User: The target is a bacterial short-chain alcohol dehydrogenase/reductase, and the binder is a nanobody. Both chains are numbered sequentially from their first residue.
Target sequence: MHFYFITGTSSGIGKALAEQLLLREDVRVYGISRTSGINHPNYQHIFADLSDAAQLNQLYPLFKKVYQQTDSVYLINNAAVIEPIRYAGDFSEQAIQQFIQVNLNTPVQLINAFLNIPDTDFQKRVILNVSSGAATKVIDGWSLYGSTKAALDHFSLHIAKELQIKGEGKTTVFSIAPGVVDTPMQEKIRNTAEENFSTVDRFNQLKQNNELVSASIISEKYIRILDQPLDFPNVIFSLRDIS
Starting nanobody, the first baseline: QVQLQESGGGLVQAGGSLTLSCAVSGLISSIMAVGWFRQAPGKEREFVAAIILSGGRTYYTDSVKGRFTISRDNAKNTVFLQMNSLKPEDTAVYYCAAIPVVIEGFITRPSEWDYWGQGTQVTVSS

A model of the two together, with the target as the first chain:
């Protein structure tokens, strides 16, 4: 049995990923977000506010109750916010706190809880963080987004090294940029005023020229990595780097 | 850090109607669902209805479906249970409950809910 915990399944990559996994028989998919858009016998939604750190502690009992020693377990940290997109100096304190909570603290908290599962309780464990090219490429107006994704990338490197030192052979950790995907997040980017994001026209051109990749195609690539994690030796990479 | 106060219970004839209210106070932004449970004398507490505060999705136990309606007034942080076509079997103490994280398949389990009101008696006479 394969047990998938996916944040942000109400739309975009997370929804497409969950829907494609649910075409399989030996799967159980747990989606984590404020709202649900998936109805399937092997899907169970977890209604949670990912901007609230205290709510995430309620997931520990679920992580321990749902699988057996012969099972494979997966954590996909996909939920993220992109707004506000604007220059530093113009953020509210609440916006900063919520942004960092959703994009950094929440994935770290879920990874920490997932790693607390005893290695006797599963056969295989995969942690996959949906990253961004903005983690390494500076885009004006994206300081919170790029910084939180860079921090998550680096945290993933630390976890991979710690697992290697412990001799833990059942767990693989990834932080993988999907490229430019046709999602509601991409729409928010295109709707940003140019004064807050000087290269917005480039993103409008990607839409106009049909250069965005569907969430379906991106999800297929992520699934290939989840199925064969040992074929992918790097912790940090882009889906553009694979065929 | 969340408090719940039920009101609206009482005595009603079979076939009648009542509206229960649950006033939610404290850190309401920390909860994802509000629900109603009931406990008849000598029985275990059972699920009646719930509403997900984000998006407004609702859930009902089969025995009340079509007769009871759960709703929310966001301006007053109040959740309502409209109970129509009441039967003597609906006689119970009704409890409002709240939970910060709710797993959809576990919504009917009283042990999964963190915050509870004091309860309000509903009595349906034949």
């Amino acid at each position: 049995m394969h047990f998938y915990f996916i944040t942000g399944t109400s739309s975009g990559i997370g929804k497409a990923l969950a829907e494609q996994l649910l075409l399989r028989e030996d799967v159980r998919v747990y989606g984590i977000s404020r709202t649900s858009g998936i109805n399937h016998p092997n899907y169970q939604h977890i209604f949670a506010d990912l901007s609230d750190a205290a709510q995430l502690n309620q997931l520990y009992p679920l992580f321990k109750k749902v699988y057996q020693q012969t099972d494979s377990v997966y954590l996909i940290n996909n939920a993220a916010v992109i707004e506000p997109i604007r220059y530093a100096g113009d953020f509210s304190e609440q916006a900063i706190q919520q942004f960092i909570q959703v994009n950094l603290n929440t994935p770290v908290q879920l990874i920490n809880a997932f790693l607390n599962i005893p290695d006797t309780d599963f056969q295989k464990r995969v942690i996959l963080n949906v990253s961004s090219g903005a983690a390494t490429k500076v885009i004006d107006g994206w300081s919170l987004y790029g910084s939180t994704k860079a921090a998550l990338d680096h945290f993933s490197l630390h976890i991979a090294k710690e697992l290697q030192i412990k001799g833990e052979g059942k767990t693989t950790v990834f932080s993988i940029a999907p490229g430019v995907v046709d999602t509601p997040m991409q729409e928010k980017i295109r709707n940003t005023a140019e004064e807050n994001f000087s290269t917005v026209d480039r993103f409008n051109q990607l839409k106009q020229n049909n250069e965005l990749v569907s969430a379906s195609i991106i999800s297929e690539k992520y699934i290939r990595i989840l199925d064969q994690p040992l074929d992918f030796p790097n912790v940090i990479f882009s889906l553009r780097d694979i065929s | 850090q969340v408090q719940l106060q039920e009101s609206g219970g009482g005595l009603v004839q079979a076939g009648g109607s009542l509206t229960l209210s649950c006033a939610v106070s404290g850190l309401i932004s920390s909860i994802m669902a509000v629900g109603w449970f009931r406990q008849a004398p000598g029985k275990e507490r059972e699920f009646v209805a719930a509403i997900i505060l984000s998006g407004g999705r609702t859930y009902y136990t089969d025995s009340v479906k079509g007769r009871f309606t759960i709703s929310r007034d966001n301006a007053k942080n109040t959740v309502f249970l409209q109970m129509n076509s009441l039967k003597p079997e609906d006689t119970a103490v009704y409890y409002c409950a709240a939970i910060p994280v709710v797993i959809e398949g576990f919504i009917t389990r009283p042990s999964e809910w963190d915050y509870w009101g004091q309860g309000t008696q509903v009595t349906v006479s034949s």
Every structure and every outcome discussed here is computed by a model; none has been measured in a laboratory. I wonder if you could help me understand the effect of E104R on how well the binder recognises the target.

Expert: Recognition is predicted to suffer badly, so the starting sequence remains the baseline. E104 sits in CDR3, where its backbone pairs with the backbone of the target's H45 and its side chain lies against H45 and F47, on a strand. With R104, the model can no longer place the binder with confidence, so there are no new contacts to read. Backbone pairing doesn't depend directly on the side chain, so the likelier problem is swapping a negative side chain for a longer, positive one in a close-packed spot.

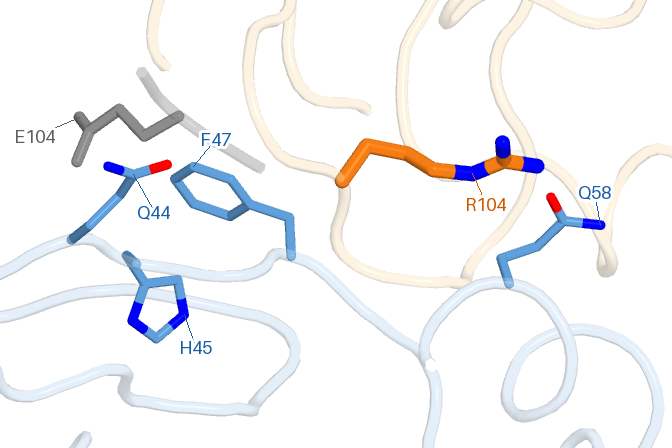
E104R laid onto the earlier design's pose, with the old side chain in gray, the new one in orange and target residues Q44, H45, F47 and Q58 in blue. These views use one predicted model apiece and draw its polar contacts as dashes; the text goes by what most predictions agree on, which may be fewer bonds.

User: Is binding to the target enhanced by the V101E variant?

Expert: No, the model expects it to be greatly diminished, and the baseline stays as it is. V101 is also in CDR3. It nestles against the target's A48, Q55, Q58 and L59, where a loop meets a helix. The model finds no reliable placement for the E101 design. A plausible reason is that glutamate brings a negative charge to a place where valine was making greasy contacts, notably with A48 and L59.

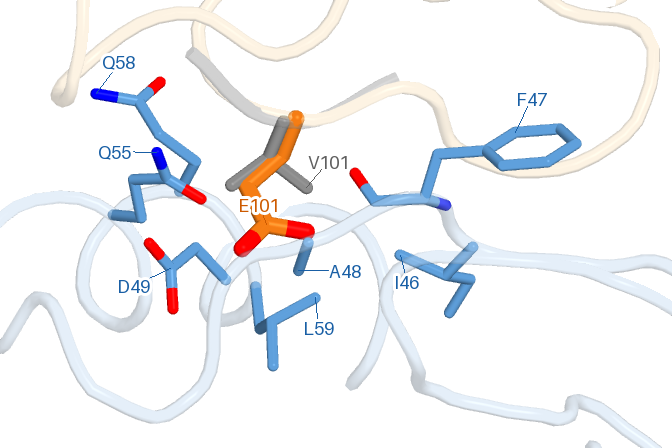
V101E laid onto the earlier design's pose, near target residues I46, F47, A48, D49, Q55, Q58 and L59.

User: Any binding penalty from S30P?

Expert: Yes, a large one is predicted, and the substitution is not kept. S30 lies in CDR1 and only grazes the target's D52 and Q55, so little direct contact is at stake. Even so, the model loses its confident placement of the binder. Proline stiffens the backbone and has no backbone N-H to offer, so the harm may come through the shape of the loop, though the contacts themselves don't settle it.

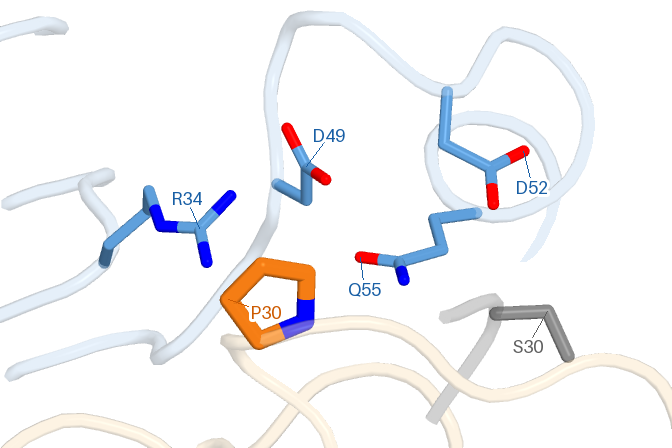
S30P laid onto the earlier design's pose, near target residues R34, D49, D52 and Q55.

User: Classify the effect of V101D on binding to the target as increased, decreased, or unchanged.

Expert: Decreased, and by a wide margin in the prediction; V101 stays in the baseline. The valine's neighbours are the same A48, Q55, Q58 and L59, and again the altered design has no trustworthy pose. Aspartate is shorter than glutamate but carries the same charge. With both acids faring so poorly, the charge itself looks like a more probable culprit than side-chain length.

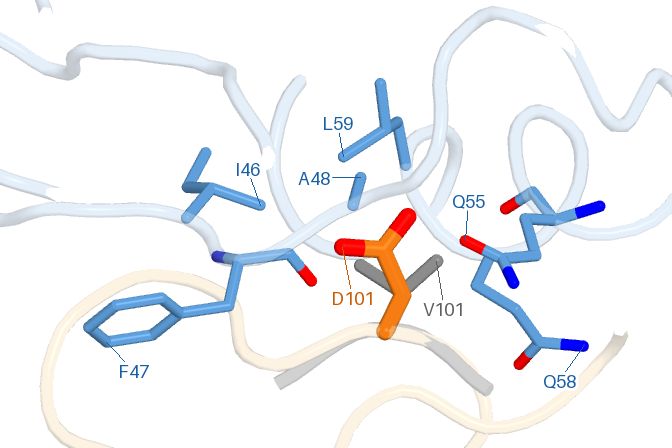
V101D laid onto the earlier design's pose, near target residues I46, F47, A48, Q55, Q58 and L59.

User: How is the thermodynamic favourability of binding affected by G55M?

Expert: It is predicted to go up, and G55M enters the baseline. G55 is in CDR2 and, having no side chain, makes only slight contact with the target's T35. M55 reaches across both T35 and F47. Next door, the side chain of S54 also gains a hydrogen bond to the backbone of R34. The likely benefit is extra nonpolar surface set against the aromatic F47.

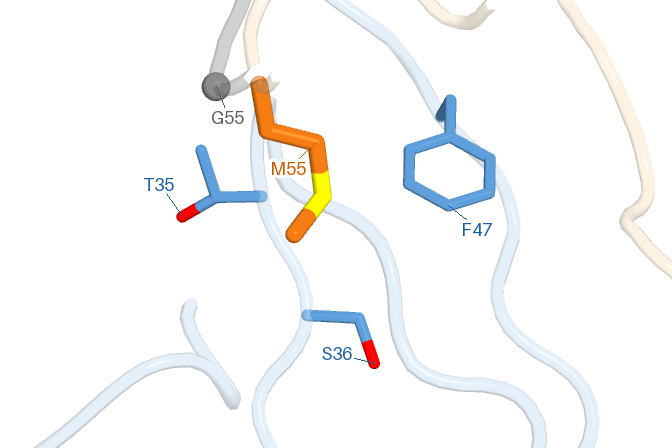
G55M, with target residues T35, S36 and F47.

User: Is the G105E variant going to bind the target worse?

Expert: No, better, according to the model, and E105 joins M55 in the baseline. G105, in CDR3, has only a light touch on the target's Q44. In its place, E105 forms a salt bridge with R28 and a hydrogen bond to Y30, while its backbone hydrogen-bonds to Q44 and its side chain rests there too. A negative side chain beside a positive arginine is a natural match, which probably accounts for the gain.

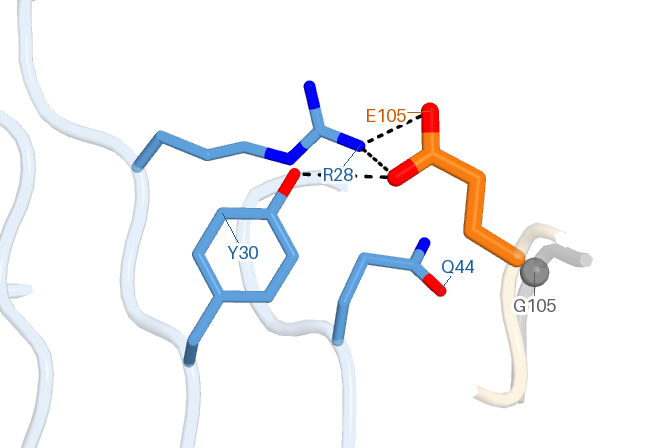
G105E, with target residues R28, Y30 and Q44.

User: I wonder if you could help me understand the effect of E105I on how well the binder recognises the target.

Expert: Recognition is expected to suffer severely, so E105 is retained. The baseline glutamate has its salt bridge with the target's R28 and its hydrogen bond to Y30, and isoleucine can make neither. No dependable pose emerges for the I105 design. An uncharged, greasy side chain next to an arginine and other polar groups is a reasonable explanation.

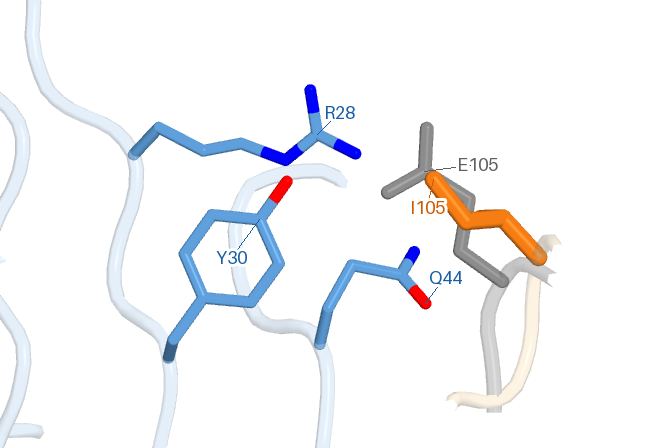
E105I laid onto the earlier design's pose, near target residues R28, Y30 and Q44.

User: Is binding to the target enhanced by the S30R + V101L + D114Q variant?

Expert: Yes, enhanced, in the model's estimate, and all three substitutions are carried forward. In CDR1, S30 gives up a backbone hydrogen bond to the target's Q55, and R30 merely brushes D52. In CDR3, L101 keeps V101's contacts with A48, Q55 and Q58 and adds I46 and L59, while Q114, like D114, stays at the edge near Q58. Elsewhere, F106 now meets L62, but P100 loses Q58 and E112 loses a salt bridge with K65. Leucine's larger nonpolar side chain may help, but the three changes arrive together, so none can be given the credit.

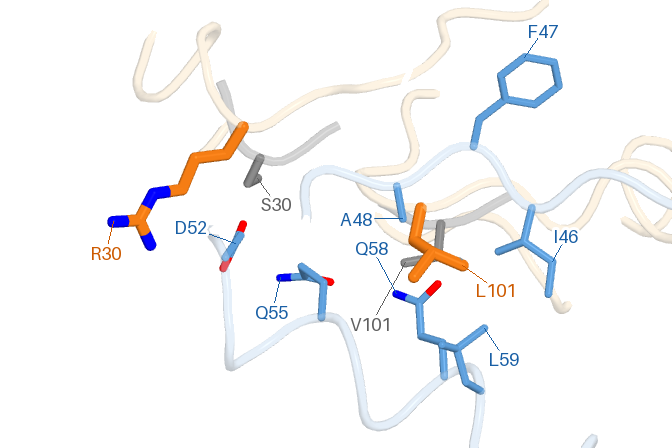
V101L and S30R, with target residues I46, F47, A48, D52, Q55, Q58 and L59.

User: Any binding penalty from E105F?

Expert: Yes, a heavy one is predicted, and the baseline is unchanged. In the current baseline, E105 lies only lightly against the target's R28, Y30 and Q44, with its earlier salt bridge no longer listed. Phenylalanine still costs the model its confident pose. As with isoleucine, the glutamate's charge is gone and a bulky nonpolar group takes its place, which seems ill suited to these polar surroundings.

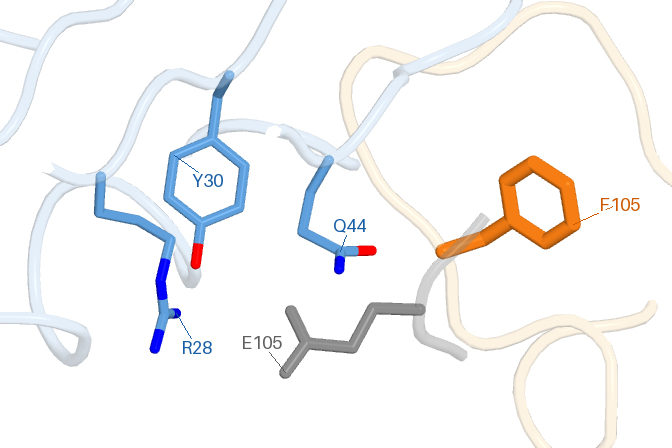
E105F laid onto the earlier design's pose, near target residues R28, Y30 and Q44.

User: Classify the effect of M55D + L101V + E105G on binding to the target as increased, decreased, or unchanged.

Expert: Decreased, and strongly so in the prediction; none of the three is adopted. D55 keeps T35 and its side chain hydrogen-bonds to the backbone of S36, but M55's contact with F47 disappears. V101 no longer reaches I46 or L59, and G105 touches only Q44. R57 also comes away from F47, and F106 from L62. Some contacts return, including the E112 salt bridge with K65. The overall loss of nonpolar contact fits the result, but the shares of the three substitutions can't be separated.

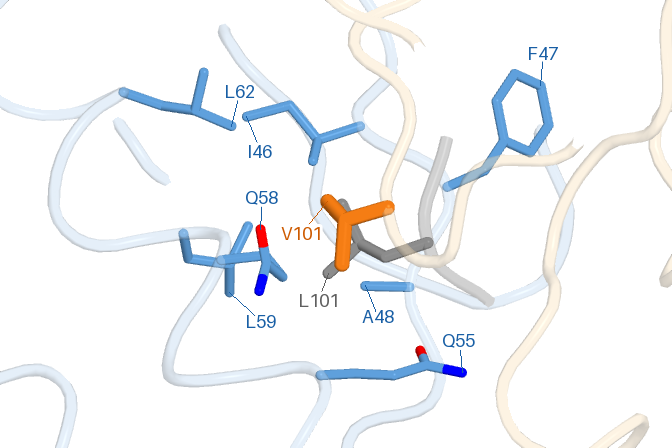
L101V, with target residues I46, F47, A48, Q55, Q58, L59 and L62.

User: How is the thermodynamic favourability of binding affected by R57L?

Expert: It is predicted to go down, so R57 remains in the baseline. R57 is a CDR2 residue whose long side chain lies along the target's F47. L57 only skims that ring, and the binder's R109 ends up near K65, where two positive charges repel. The shorter side chain probably covers F47 less well, even though leucine is the greasier of the two.

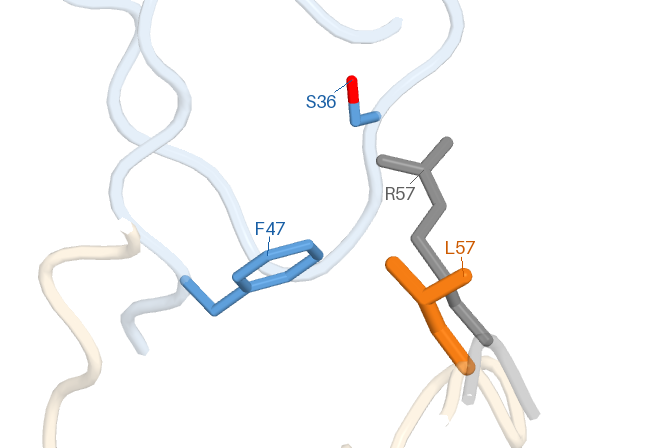
R57L, with target residues S36 and F47.

User: Is the I99V variant going to bind the target worse?

Expert: No, about equally, as far as the model can tell, and the baseline keeps I99. This CDR3 residue sits at the margin, with slight contact to the target's Q58, and V99 makes the same slight contact. The two side chains are both nonpolar and differ little in size, so a neutral result is unsurprising.

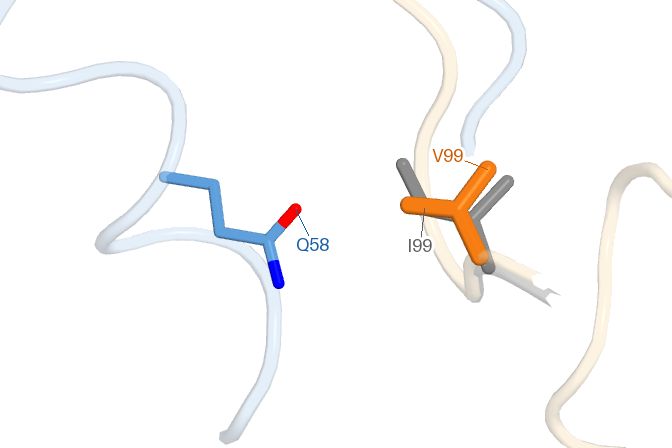
I99V, with target residue Q58.

User: I wonder if you could help me understand the effect of M32F + R57Q + Q114L on how well the binder recognises the target.

Expert: Recognition is predicted to suffer greatly, and all three are left out. M32, in CDR1, packs against the target's F47 and A48; R57 covers F47 from CDR2; Q114, in CDR3, skirts Q55 and Q58. The altered design has no pose worth reading. Replacing flexible methionine with a rigid aromatic ring and shortening R57 could each disturb the cover over F47, but the prediction doesn't say which substitution does the harm.

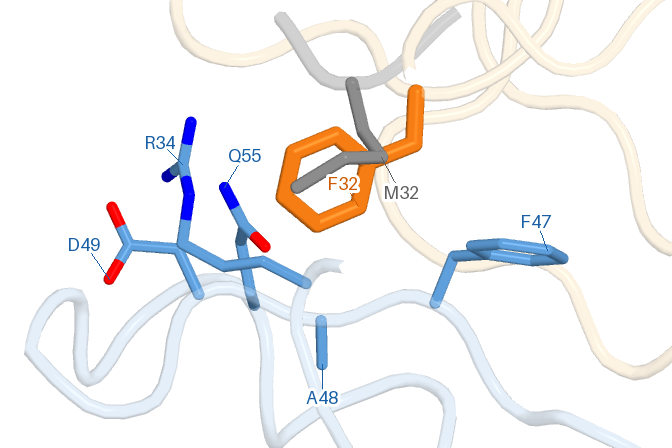
M32F, with target residues R34, F47, A48, D49 and Q55.

User: Is binding to the target enhanced by the V102M variant?

Expert: No, diminished, by the model's reckoning, and V102 stays. This CDR3 residue pairs backbone to backbone with the target's F47 and also packs its side chain there. M102 keeps the pairing but loses the packing. R57 leaves F47 as well, and F106 trades L62 for K65, while E112 regains its salt bridge with K65. The longer side chain seems to fit less neatly against F47 than compact valine.

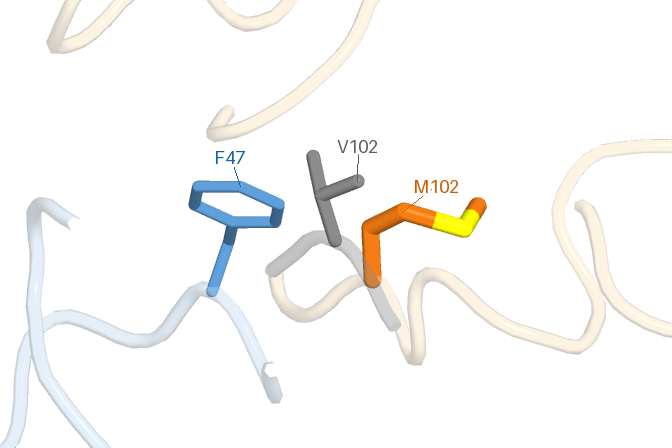
V102M, with target residue F47.

User: Any binding penalty from Y59F?

Expert: Yes, a penalty is predicted, and Y59 is kept. Y59, in CDR2, barely meets the target's F47, and F59 does the same. The substitution removes only a hydroxyl group, yet R57 no longer packs on F47. The effect therefore looks indirect, perhaps because the hydroxyl helps keep the neighbouring side chains in order, though the contacts don't prove it.

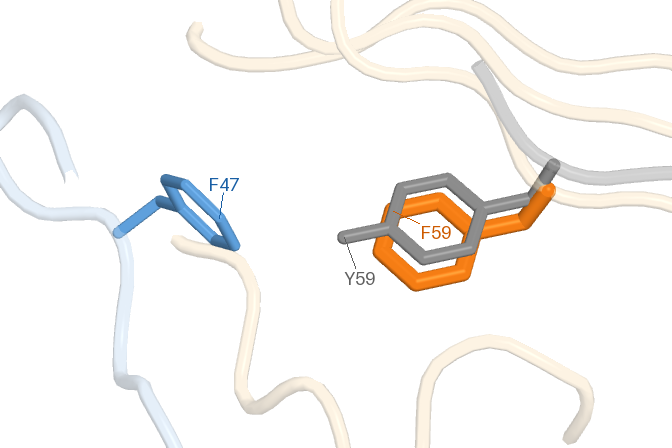
Y59F, with target residue F47.

User: Which sequence does that leave as the best overall?

Expert: It is the baseline that took in G55M, then G105E, then S30R + V101L + D114Q. It is predicted to be far better than the starting nanobody, and its modelled interface carries moderate confidence.
Best design: QVQLQESGGGLVQAGGSLTLSCAVSGLISRIMAVGWFRQAPGKEREFVAAIILSMGRTYYTDSVKGRFTISRDNAKNTVFLQMNSLKPEDTAVYYCAAIPLVIEEFITRPSEWQYWGQGTQVTVSS

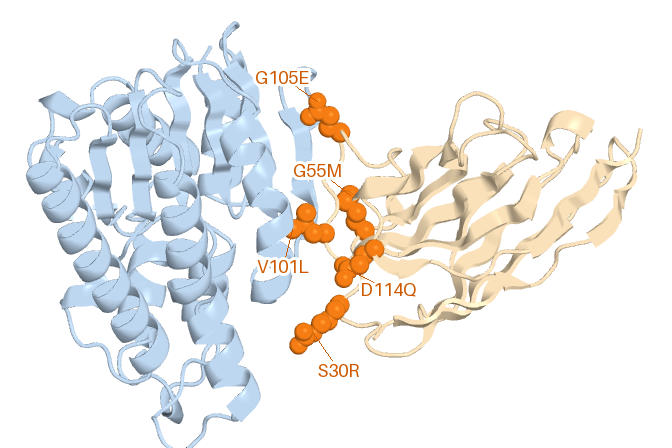
The whole complex, with the target in pale blue, the binder in pale orange, and the side chains that differ from the start as orange spheres.

User: So what does this target want from a binder?

Expert: Above all, the predictions favor close cover over F47. M32, I52, M55, R57 and V102 all pack there. At 55, methionine is favored over glycine. At 57, the long arginine is favored over leucine, and at 102 compact valine over methionine. Y59 is best kept, even though it hardly touches the target itself. M32F is discouraged only as part of a group.

Position 101 faces I46, A48, Q55, Q58 and L59 and calls for a nonpolar side chain. Both acids are predicted to be very damaging there; leucine's edge over valine is plausible but never isolated. E104 should stay, since it pairs with H45 through its backbone, its side chain also hydrogen-bonds to H45's backbone, and arginine fares badly.

Position 105, near R28, Y30 and Q44, favors glutamate. It beats glycine when changed alone, and isoleucine and phenylalanine are both strongly disfavored. Position 30 should avoid proline, while arginine is tolerated within a successful group, its own contribution unknown. Position 99 accepts isoleucine or valine equally. In short, the predictions favor nonpolar contacts around F47 and the nearby helix, a negative charge near R28, and CDR3 backbone pairing left undisturbed.